Scientist: The target is a hemerythrin-like domain-containing protein from unclassified Betaproteobacteria, and the binder is a 74-residue minibinder. Here are both sequences.
Target: MAEFFWTDDLCTGSPLIDEDHRRLIAYVNALFEAMETAGPSDAMREAMSDLVQYTREHFGREEAEMERVRYVASLAHKSEHTNLMRQIVALKEMLESGGKINVPAVEAFLSEWLREHIVRSDSKLAAALERGARAV
Starting binder: MSEAEELLRAAERLYRRAERAVEEGDAEAVESIRSDMSFVKHLQLIIGDPSEEARRVFEKFERLYRRYLRRARQ

Modelled complex:
């Protein structure tokens, strides 16, 4: 059973971001389980829809925080959110098409997709949010 | 057109855009295209094994990107 584990090195130090990332990981793992145990099913489609919806809400919260602190890399970070959202929506549409699906390949994609956002971008945003909080 | 053929065409368009971005030195575009190419490669794997044509496009993109990185270090 594939699983994406929360590890301490994923912690950004921002309570808002860290809680969202824990929830996002849980949604990804629910989708992994649904694909491996139920295959193409209503359970898989629901898990995928839940993941897409939660991702949208998470990015919205980050963008609100970026606006509040006038984050200097806001444009680049929003562009990353737009790209990641397009990718996850396209995956949803492909899974809903009813064609045969290489589950290990979906799991590899989602693991890379999740790491790319958490590790590469949100650590910098979290650091900026903490600097703003301390200055206020 | 099949999903595999659509993905192959998408990969080919991305490669041509990457050639222009590398020639122009547009680092932001190169990285965005790399992300898109990675996604197309993942989608190919999700629907089945890539065709030989698709593999060649992915391989030549990797060579282009490695050359780009070497020039950026100079």
């Amino acid at each position: 059973m594939a699983e994406f584990f929360w590890t301490d090195d994923l912690c950004t130090g921002s309570p808002l971001i860290d809680e969202d990332h824990r929830r996002l990981i849980a949604y990804v793992n629910a989708l992994f389980e649904a694909m491996e145990t139920a295959g193409p099913s209503d359970a898989m489609r629901e898990a995928m829809s839940d993941l897409v919806q939660y991702t949208r809400e998470h990015f919205g919260r980050e963008e609100a925080e970026m606006e509040r602190v006038r984050y200097v890399a806001s444009l680049a970070h929003k562009s990353e959110h737009t790209n990641l959202m397009r990718q996850i929506v396209a995956l949803k549409e492909m899974l809903e098409s009813g064609g045969k699906i290489n589950v290990p390949a979906v799991e590899a994609f989602l693991s890379e997709w999740l790491r790319e956002h958490i590790v590469r971008s949100d650590s910098k945003l979290a650091a900026a949010l903490e600097r703003g909080a301390r200055a206020v | 057109m099949s999903e595999a053929e659509e993905l192959l065409r998408a990969a080919e368009r991305l490669y041509r855009r990457a050639e222009r971005a590398v020639e122009e030195g547009d680092a932001e575009a190169v990285e965005s295209i790399r992300s898109d190419m990675s996604f197309v490669k993942h989608l190919q794997l999700i629907i089945g094994d890539p065709s030989e044509e698709a593999r060649r496009v992915f391989e030549k993109f990797e060579r282009l990107y490695r050359r780009y990185l070497r020039r950026a270090r100079q």
Which surface of the target does the binder cover?

Colleague: Mostly the faces of the target's helices, from Leu75 to Met94 and from Ala105 to Arg120, plus the loop at Lys100, Ile101 and Asn102. It is a mixed surface. Phe109, Met94, Ile101 and Val106 are greasy, Asn83 and Gln87 are polar, and Glu112 and Glu116 are acidic. The binder meets it with its second helix. Phe39 lies against Gln87, Ala90 and Phe109; His42 stacks on Phe109 and hydrogen-bonds to Glu112; Ile46 fills the space by Met94, Ile101, Ala105 and Val106. Leu43 and Ile47 both touch Met94, and Ser35 hydrogen-bonds to Asn83. Nothing here was measured in a laboratory: the structures and the effects on binding are all computed predictions.

Scientist: Trial 1 makes four substitutions in the starting design, which is the first baseline: A18Y, D36N, H42R and E53D. Would you keep the variant or drop it?

Colleague: Drop it; predicted binding suffers, and the starting design remains the baseline. Ala18 and Glu53, on helices 1 and 3, have no lasting contact with the target, and Asp36 only grazes Asn83. His42 is the real contact, with Phe109 and Glu112. The variant has no reliable predicted placement, so its new contacts can't be read. A likely factor is that Arg42 has no aromatic ring to set against Phe109, though four changes came together.

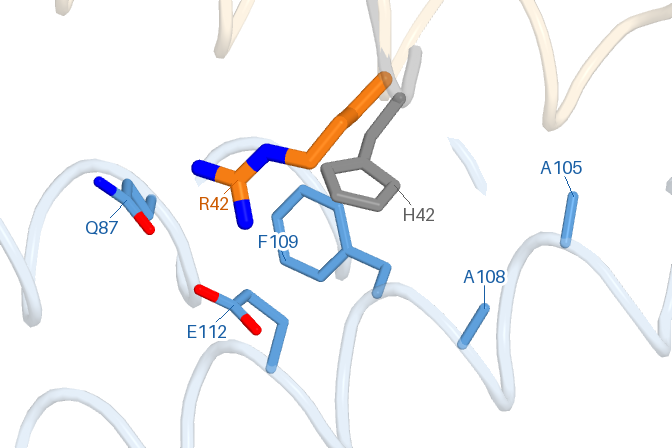
H42R from trial 1, with the old side chain in gray, the new one in orange, and target residues Gln87, Ala105, Ala108, Phe109 and Glu112 in blue. Throughout, dashed lines are the polar contacts of just the one model drawn; a bond that most other predictions lack is treated as absent in the text.

Scientist: Trial 2 combines R34Q + D36H + F39L + H42V, all on helix 2. Does predicted binding to the target get better or worse?

Colleague: Much worse, most likely, so the baseline is unchanged. Phe39 covers Gln87, Ala90 and Phe109, and His42 sits on Phe109 while bonding to Glu112. Arg34 and Asp36 make only light contact, with the target's Glu116 and Asn83. The model can't place this variant dependably. Losing two aromatic side chains beside Phe109 probably hurts, but the trial can't divide the blame.

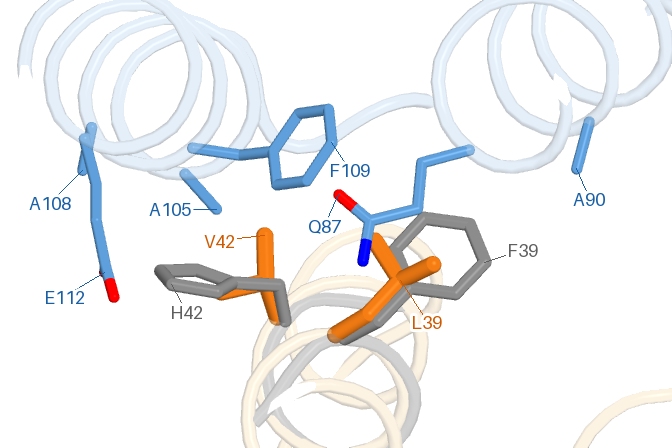
F39L and H42V from trial 2, laid onto the earlier design's pose, with target residues Gln87, Ala90, Ala105, Ala108, Phe109 and Glu112.

Scientist: Trial 3 is E3R + S35N + L43E + L45M. I'm curious whether it leaves the target bound more firmly than the baseline does.

Colleague: No, less firmly, by prediction; the starting design stays. Glu3, on helix 1, only brushes the target's Ser97. On helix 2, Ser35 hydrogen-bonds to Asn83, Leu43 packs against Met94, and Leu45 uses its backbone to hydrogen-bond to Asn102. No dependable arrangement is predicted for the variant. The likeliest problem is L43E, which puts a negative charge where a greasy side chain met Met94, but the other three changes may contribute.

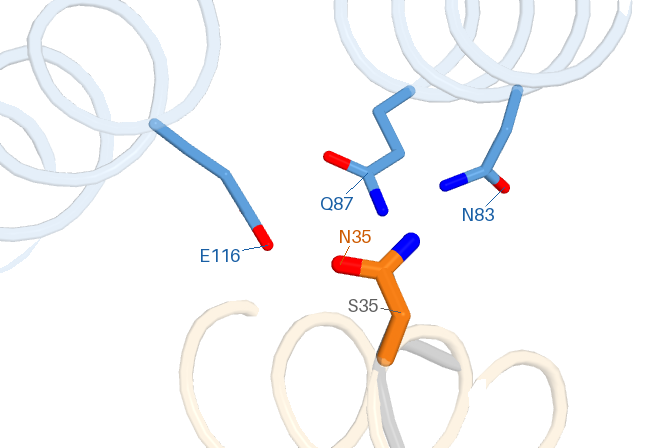
S35N from trial 3, laid onto the earlier design's pose, with target residues Asn83, Gln87 and Glu116.

Scientist: Trial 4 is E28I + L45D. Briefly: what happens to predicted binding?

Colleague: It improves by a large margin, and this variant becomes the baseline. Glu28, near the start of helix 2, has no steady contact, whereas Ile28 packs on Leu75 and Ala76. Asp45 keeps the hydrogen bond to Asn102, as it can, because the binder's backbone makes it. Elsewhere, Asp36 gains a hydrogen bond to Gln87 and Ile46 loses its contact with Met94. Trading a charge for a greasy side chain beside Leu75 plausibly helps, but the two substitutions weren't separated, and the contacts don't show what Asp45 adds.

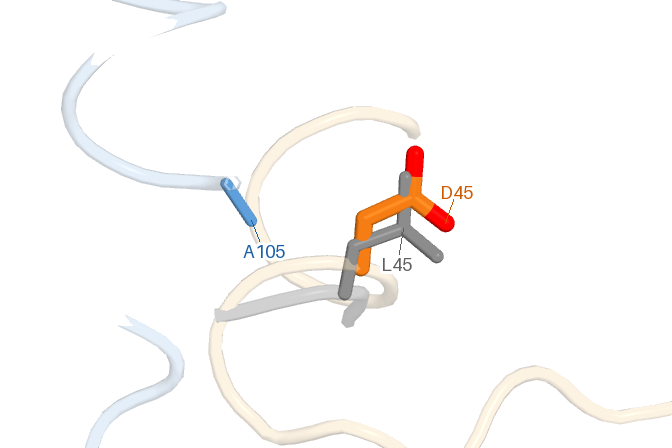
L45D from trial 4, with target residue Ala105.

Scientist: Trial 5 puts D36E + H42M + D45N + I46Y on that baseline. Is this likely to be harmful to binding?

Colleague: Yes, likely very harmful, according to the predictions, and the trial 4 design is retained. In it, Asp36 forms a salt bridge with Arg86 and a hydrogen bond to Gln87. His42 holds Phe109 and Glu112, Asp45 has its backbone bond to Asn102, and Ile46 nestles against Ile101, Ala105 and Val106. The variant yields no trustworthy pose. Tyr46 may simply be too bulky for the space Ile46 fills, though any of the four could be at fault.

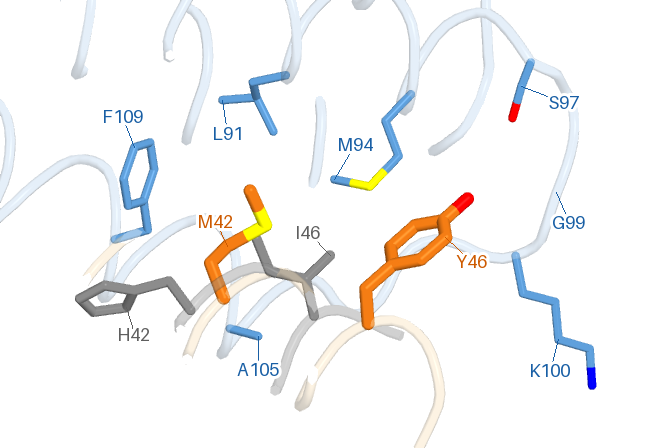
I46Y and H42M from trial 5, with target residues Leu91, Met94, Ser97, Gly99, Lys100, Ala105 and Phe109.

Scientist: Trial 6 is E3L + D36T + S38F + H42R. How does it alter the interaction between the binder and the target?

Colleague: The interaction is strongly diminished in the predictions, so the baseline holds. Before the change, Glu3 and Ser38 touch the target only lightly, at Ser97 and Glu112. Asp36 pairs with Arg86 and Gln87, and His42 with Phe109 and Glu112. Nothing can be said about the new contacts, because the complex isn't predicted with confidence. H42R again takes the aromatic ring away from Phe109, a plausible cause in both trials that include it, but never tested alone.

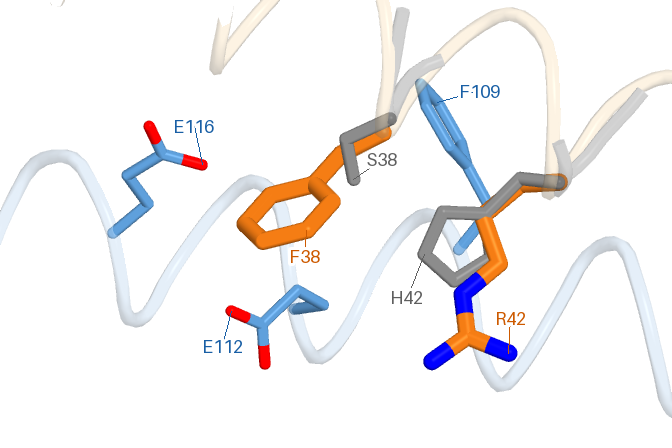
H42R and S38F from trial 6, with target residues Phe109, Glu112 and Glu116.

Scientist: Trial 7 is S35A + I46V + I47V. Keep it or drop it?

Colleague: Drop it; predicted binding suffers badly, and the baseline doesn't move. Ser35 hydrogen-bonds to Gln87 through both its backbone and its side chain, Ile46 packs on Ile101, Ala105 and Val106, and Ile47 rests on Met94. With the variant, the predicted interface is no longer defined. All three substitutions shorten a side chain, so lost contact area is a reasonable guess, without saying which one matters most.

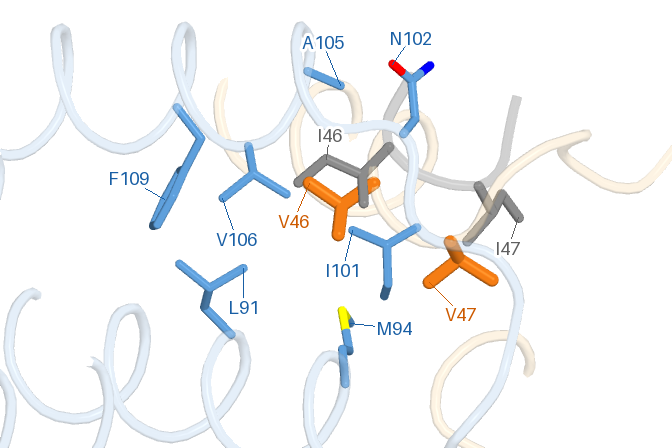
I46V and I47V from trial 7, with target residues Leu91, Met94, Ile101, Asn102, Ala105, Val106 and Phe109.

Scientist: Trial 8 is S35T + D36Q + L43E. Does predicted binding get better or worse?

Colleague: Far worse, most likely; the trial 4 design is still the one to build on. Ser35 and Asp36 both engage Gln87, Asp36 also pairs with Arg86, and Leu43 covers Met94. The model finds no convincing position for the variant. L43E puts a charge against Met94, as in trial 3, and that is the simplest suspect, though both times it had company.

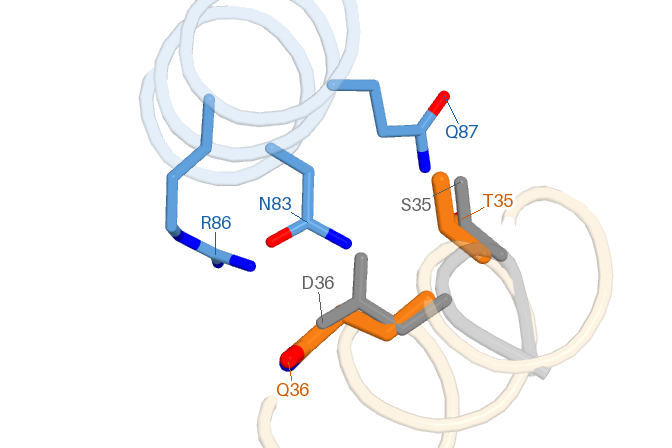
S35T and D36Q from trial 8, laid onto the earlier design's pose, with target residues Asn83, Arg86 and Gln87.

Scientist: Trial 9 is G25D + I28L + A29E + D36E. Does it leave the target bound more firmly than the baseline does?

Colleague: No, less firmly, the predictions say, so the baseline stays. Gly25, in the loop before helix 2, and Ala29 have no lasting contact before or after. Leu28 no longer holds Leu75 and Ala76, Glu36 loses both Arg86 and Gln87, and Ser35 loses its backbone bond to Gln87. Ile46 does regain Met94. Leucine is as greasy as isoleucine, so the shape of the side chain may matter at 28, but the trial doesn't isolate it.

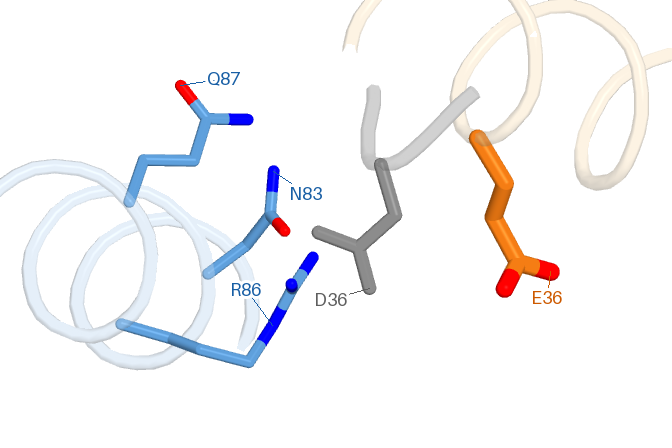
D36E from trial 9, with target residues Asn83, Arg86 and Gln87.

Scientist: Trial 10 is D36E + I47L + D49V. Briefly: what happens to predicted binding?

Colleague: It improves, and this variant takes over as the baseline. Glu36 keeps the salt bridge with Arg86 but gives up the hydrogen bond to Gln87. Leu47 rests on Met94 just as Ile47 did, and position 49, in the loop after helix 2, touches nothing steadily with either residue. The contacts therefore don't explain the gain. They do show that glutamate at 36 can be tolerated, so D36E alone need not account for trial 9.

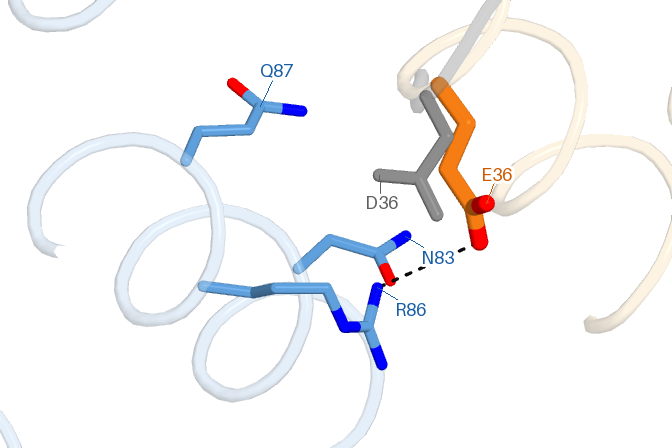
D36E from trial 10, with target residues Asn83, Arg86 and Gln87.

Scientist: Trial 11 is F39R + L43I. Is it likely to be harmful to binding?

Colleague: Yes, likely very harmful, as modelled, and the trial 10 design is kept. Phe39 spans Gln87, Ala90 and Phe109, while Leu43 sits on Met94. The variant can't be positioned reliably. Putting a charged arginine where a greasy ring met Ala90 and Phe109 is the probable weakness; how much L43I adds is unknown.

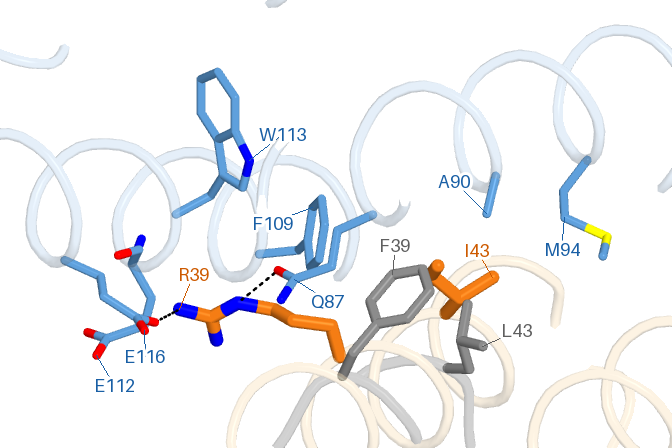
F39R and L43I from trial 11, with target residues Gln87, Ala90, Met94, Phe109, Glu112, Trp113 and Glu116.

Scientist: Trial 12 is I28F + S32N + S38K + L43M. How does it alter the interaction?

Colleague: The interaction is diminished in the predictions, and the baseline is unchanged. This time the new contacts are visible. Phe28 reaches Ala76 but not Leu75. Asn32 bonds to Ser79, where Ser32 had bonded to Asn83. Lys38 forms a salt bridge with Glu112, and Met43 still covers Met94. Meanwhile Arg34 loses its salt bridge with Glu116, and Ser35 swaps its backbone bond to Gln87 for a bond to Asn83. The new charge pair apparently doesn't make up for what is lost.

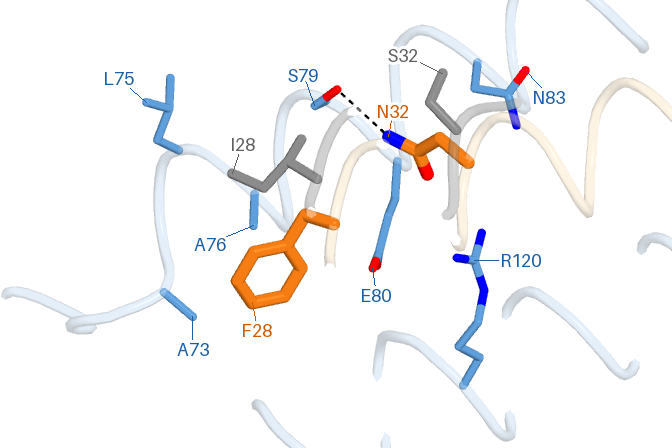
S32N and I28F from trial 12, with target residues Ala73, Leu75, Ala76, Ser79, Glu80, Asn83 and Arg120.

Scientist: Trial 13 is S38H + F39Y + H42L + L43I. Keep it or drop it?

Colleague: Drop it; predicted binding suffers heavily, leaving the trial 10 design in place. Ser38 and His42 both hydrogen-bond to Glu112, His42 and Phe39 cover Phe109, and Leu43 covers Met94. No firm pose emerges for the variant. Leu42 can't hydrogen-bond to Glu112 through its side chain, which probably costs something. F39Y keeps an aromatic ring, yet it doesn't rescue the combination.

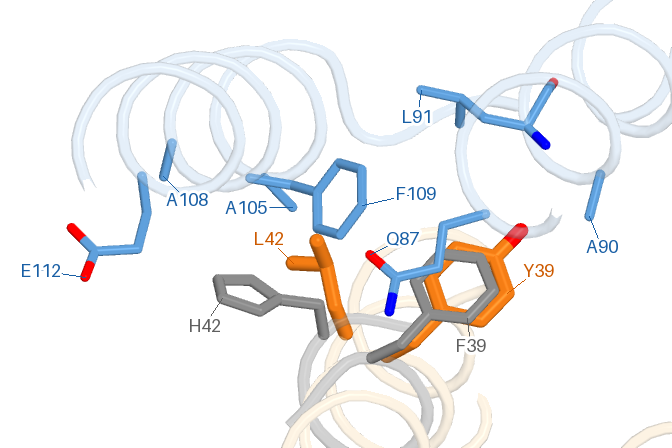
F39Y and H42L from trial 13, with target residues Gln87, Ala90, Leu91, Ala105, Ala108, Phe109 and Glu112.

Scientist: Trial 14 is A29E + I33V + E36N + K41R. Does predicted binding get better or worse?

Colleague: Better, most likely, and this variant becomes the baseline. Positions 29, 33 and 41 have no steady contact before or after. At 36, the salt bridge with Arg86 gives way to hydrogen bonds with Asn83 and Gln87. Asparagine is neutral but polar, which suits those two polar neighbors, so E36N may well contribute. Asn36 was also part of the weaker trial 1 variant, so its value may depend on what surrounds it.

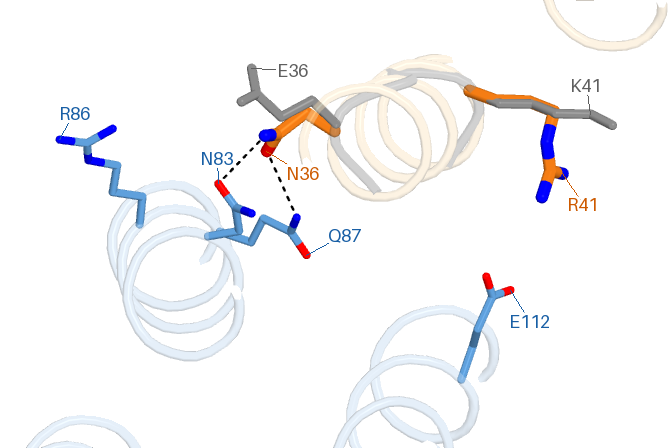
E36N and K41R from trial 14, with target residues Asn83, Arg86, Gln87 and Glu112.

Scientist: Trial 15 is S32A + L47P. Does it leave the target bound more firmly than the baseline does?

Colleague: No, far less firmly, by prediction, so the trial 14 design stands. Ser32 hydrogen-bonds to Asn83 and Leu47 packs on Met94. The variant's placement is too uncertain to interpret. Proline tends to disrupt a helix, and Leu47 lies on helix 2, which carries the interface, so L47P is the stronger suspect. S32A also removes a hydroxyl that was in use.

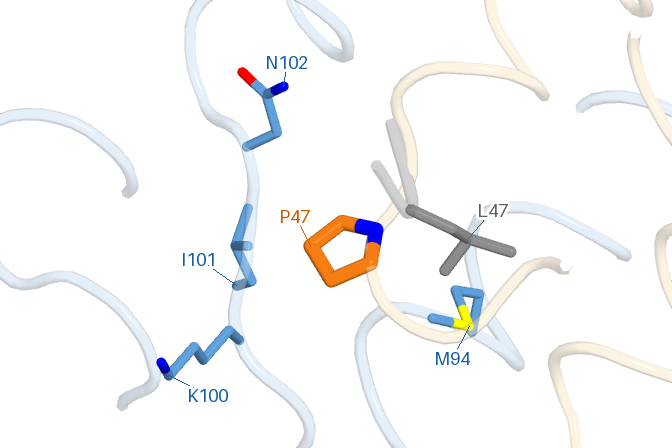
L47P from trial 15, with target residues Met94, Lys100, Ile101 and Asn102.

Scientist: Trial 16 is E31Y + R34Y + N36Y. Briefly: what happens to predicted binding?

Colleague: It is severely impaired, and the baseline is not replaced. Glu31 had a salt bridge with Arg120. Tyr31 instead packs on Glu80 and Arg120 and hydrogen-bonds to Glu116 and Arg120. Arg34 had a salt bridge with Glu116, despite lying near the like-charged Arg120; Tyr34 holds nothing steadily. Tyr36 packs on Arg86 and Gln87 but loses the bonds to Asn83 and Gln87. Ser35 gains Asn83 as Ser32 loses it. Giving up two opposite-charge pairs is the likely cost.

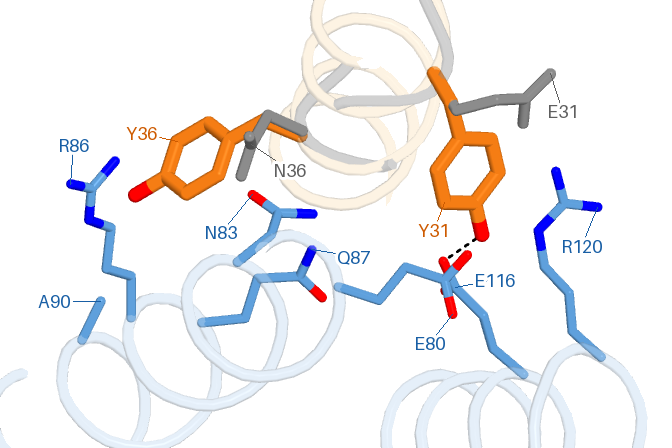
N36Y and E31Y from trial 16, with target residues Glu80, Asn83, Arg86, Gln87, Ala90, Glu116 and Arg120.

Scientist: Which design is the overall best, and how does it compare with the start?

Colleague: The trial 14 design, predicted to bind far better than the start. It carries E28I, A29E, I33V, D36N, K41R, L45D, I47L and D49V.
Final binder: MSEAEELLRAAERLYRRAERAVEEGDAIEVESVRSNMSFVRHLQDILGVPSEEARRVFEKFERLYRRYLRRARQ

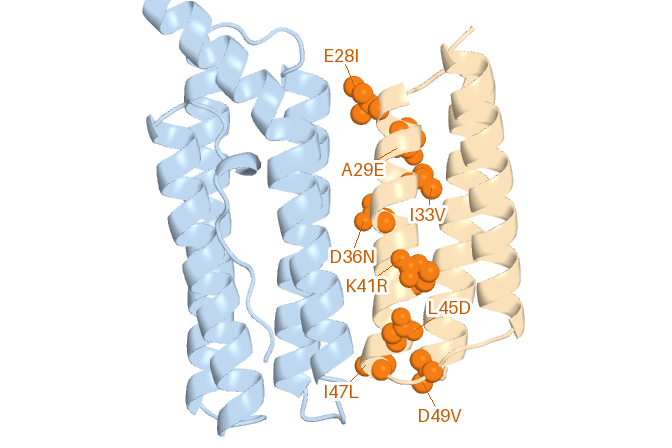
The whole final complex, with the target in pale blue, the binder in pale orange, and the side chains that differ from the start as orange spheres.

Scientist: What does this target want from a binder?

Colleague: The predictions favor one well-formed helix with greasy, polar and charged side chains each facing a matching patch.

For the greasy patches, they favor Phe39 over Ala90 and Phe109, Ile46 against Ile101, Ala105 and Val106, and leucine at 43 and 47 on Met94. Every replacement tried at 39, 43 and 46 came in a losing combination, including fairly conservative ones. At 47, leucine arrived in a winning trial, while valine and proline came in losing ones. Isoleucine at 28 suits Leu75 and Ala76; leucine and phenylalanine there accompanied losses.

For the polar patches, small serines at 32 and 35 serve Asn83 and Gln87, and Ser38 serves Glu112. Position 36 is more forgiving: aspartate, glutamate and asparagine all appear in successive best designs, with asparagine in the last. His42 does double duty on Phe109 and Glu112, and no substitute tried there was in a winning trial. Glu31 and Arg34 are best left to pair with Arg120 and Glu116. Asp45 came in with a large gain, but its contacts don't say why.

The things to avoid are a charge facing Met94 or Phe109, trimmed or oversized side chains at 46, and proline within the helix. Nearly all these changes were tested in groups, so each lesson about a single position is an inference, and whether any of these designs really binds is unknown.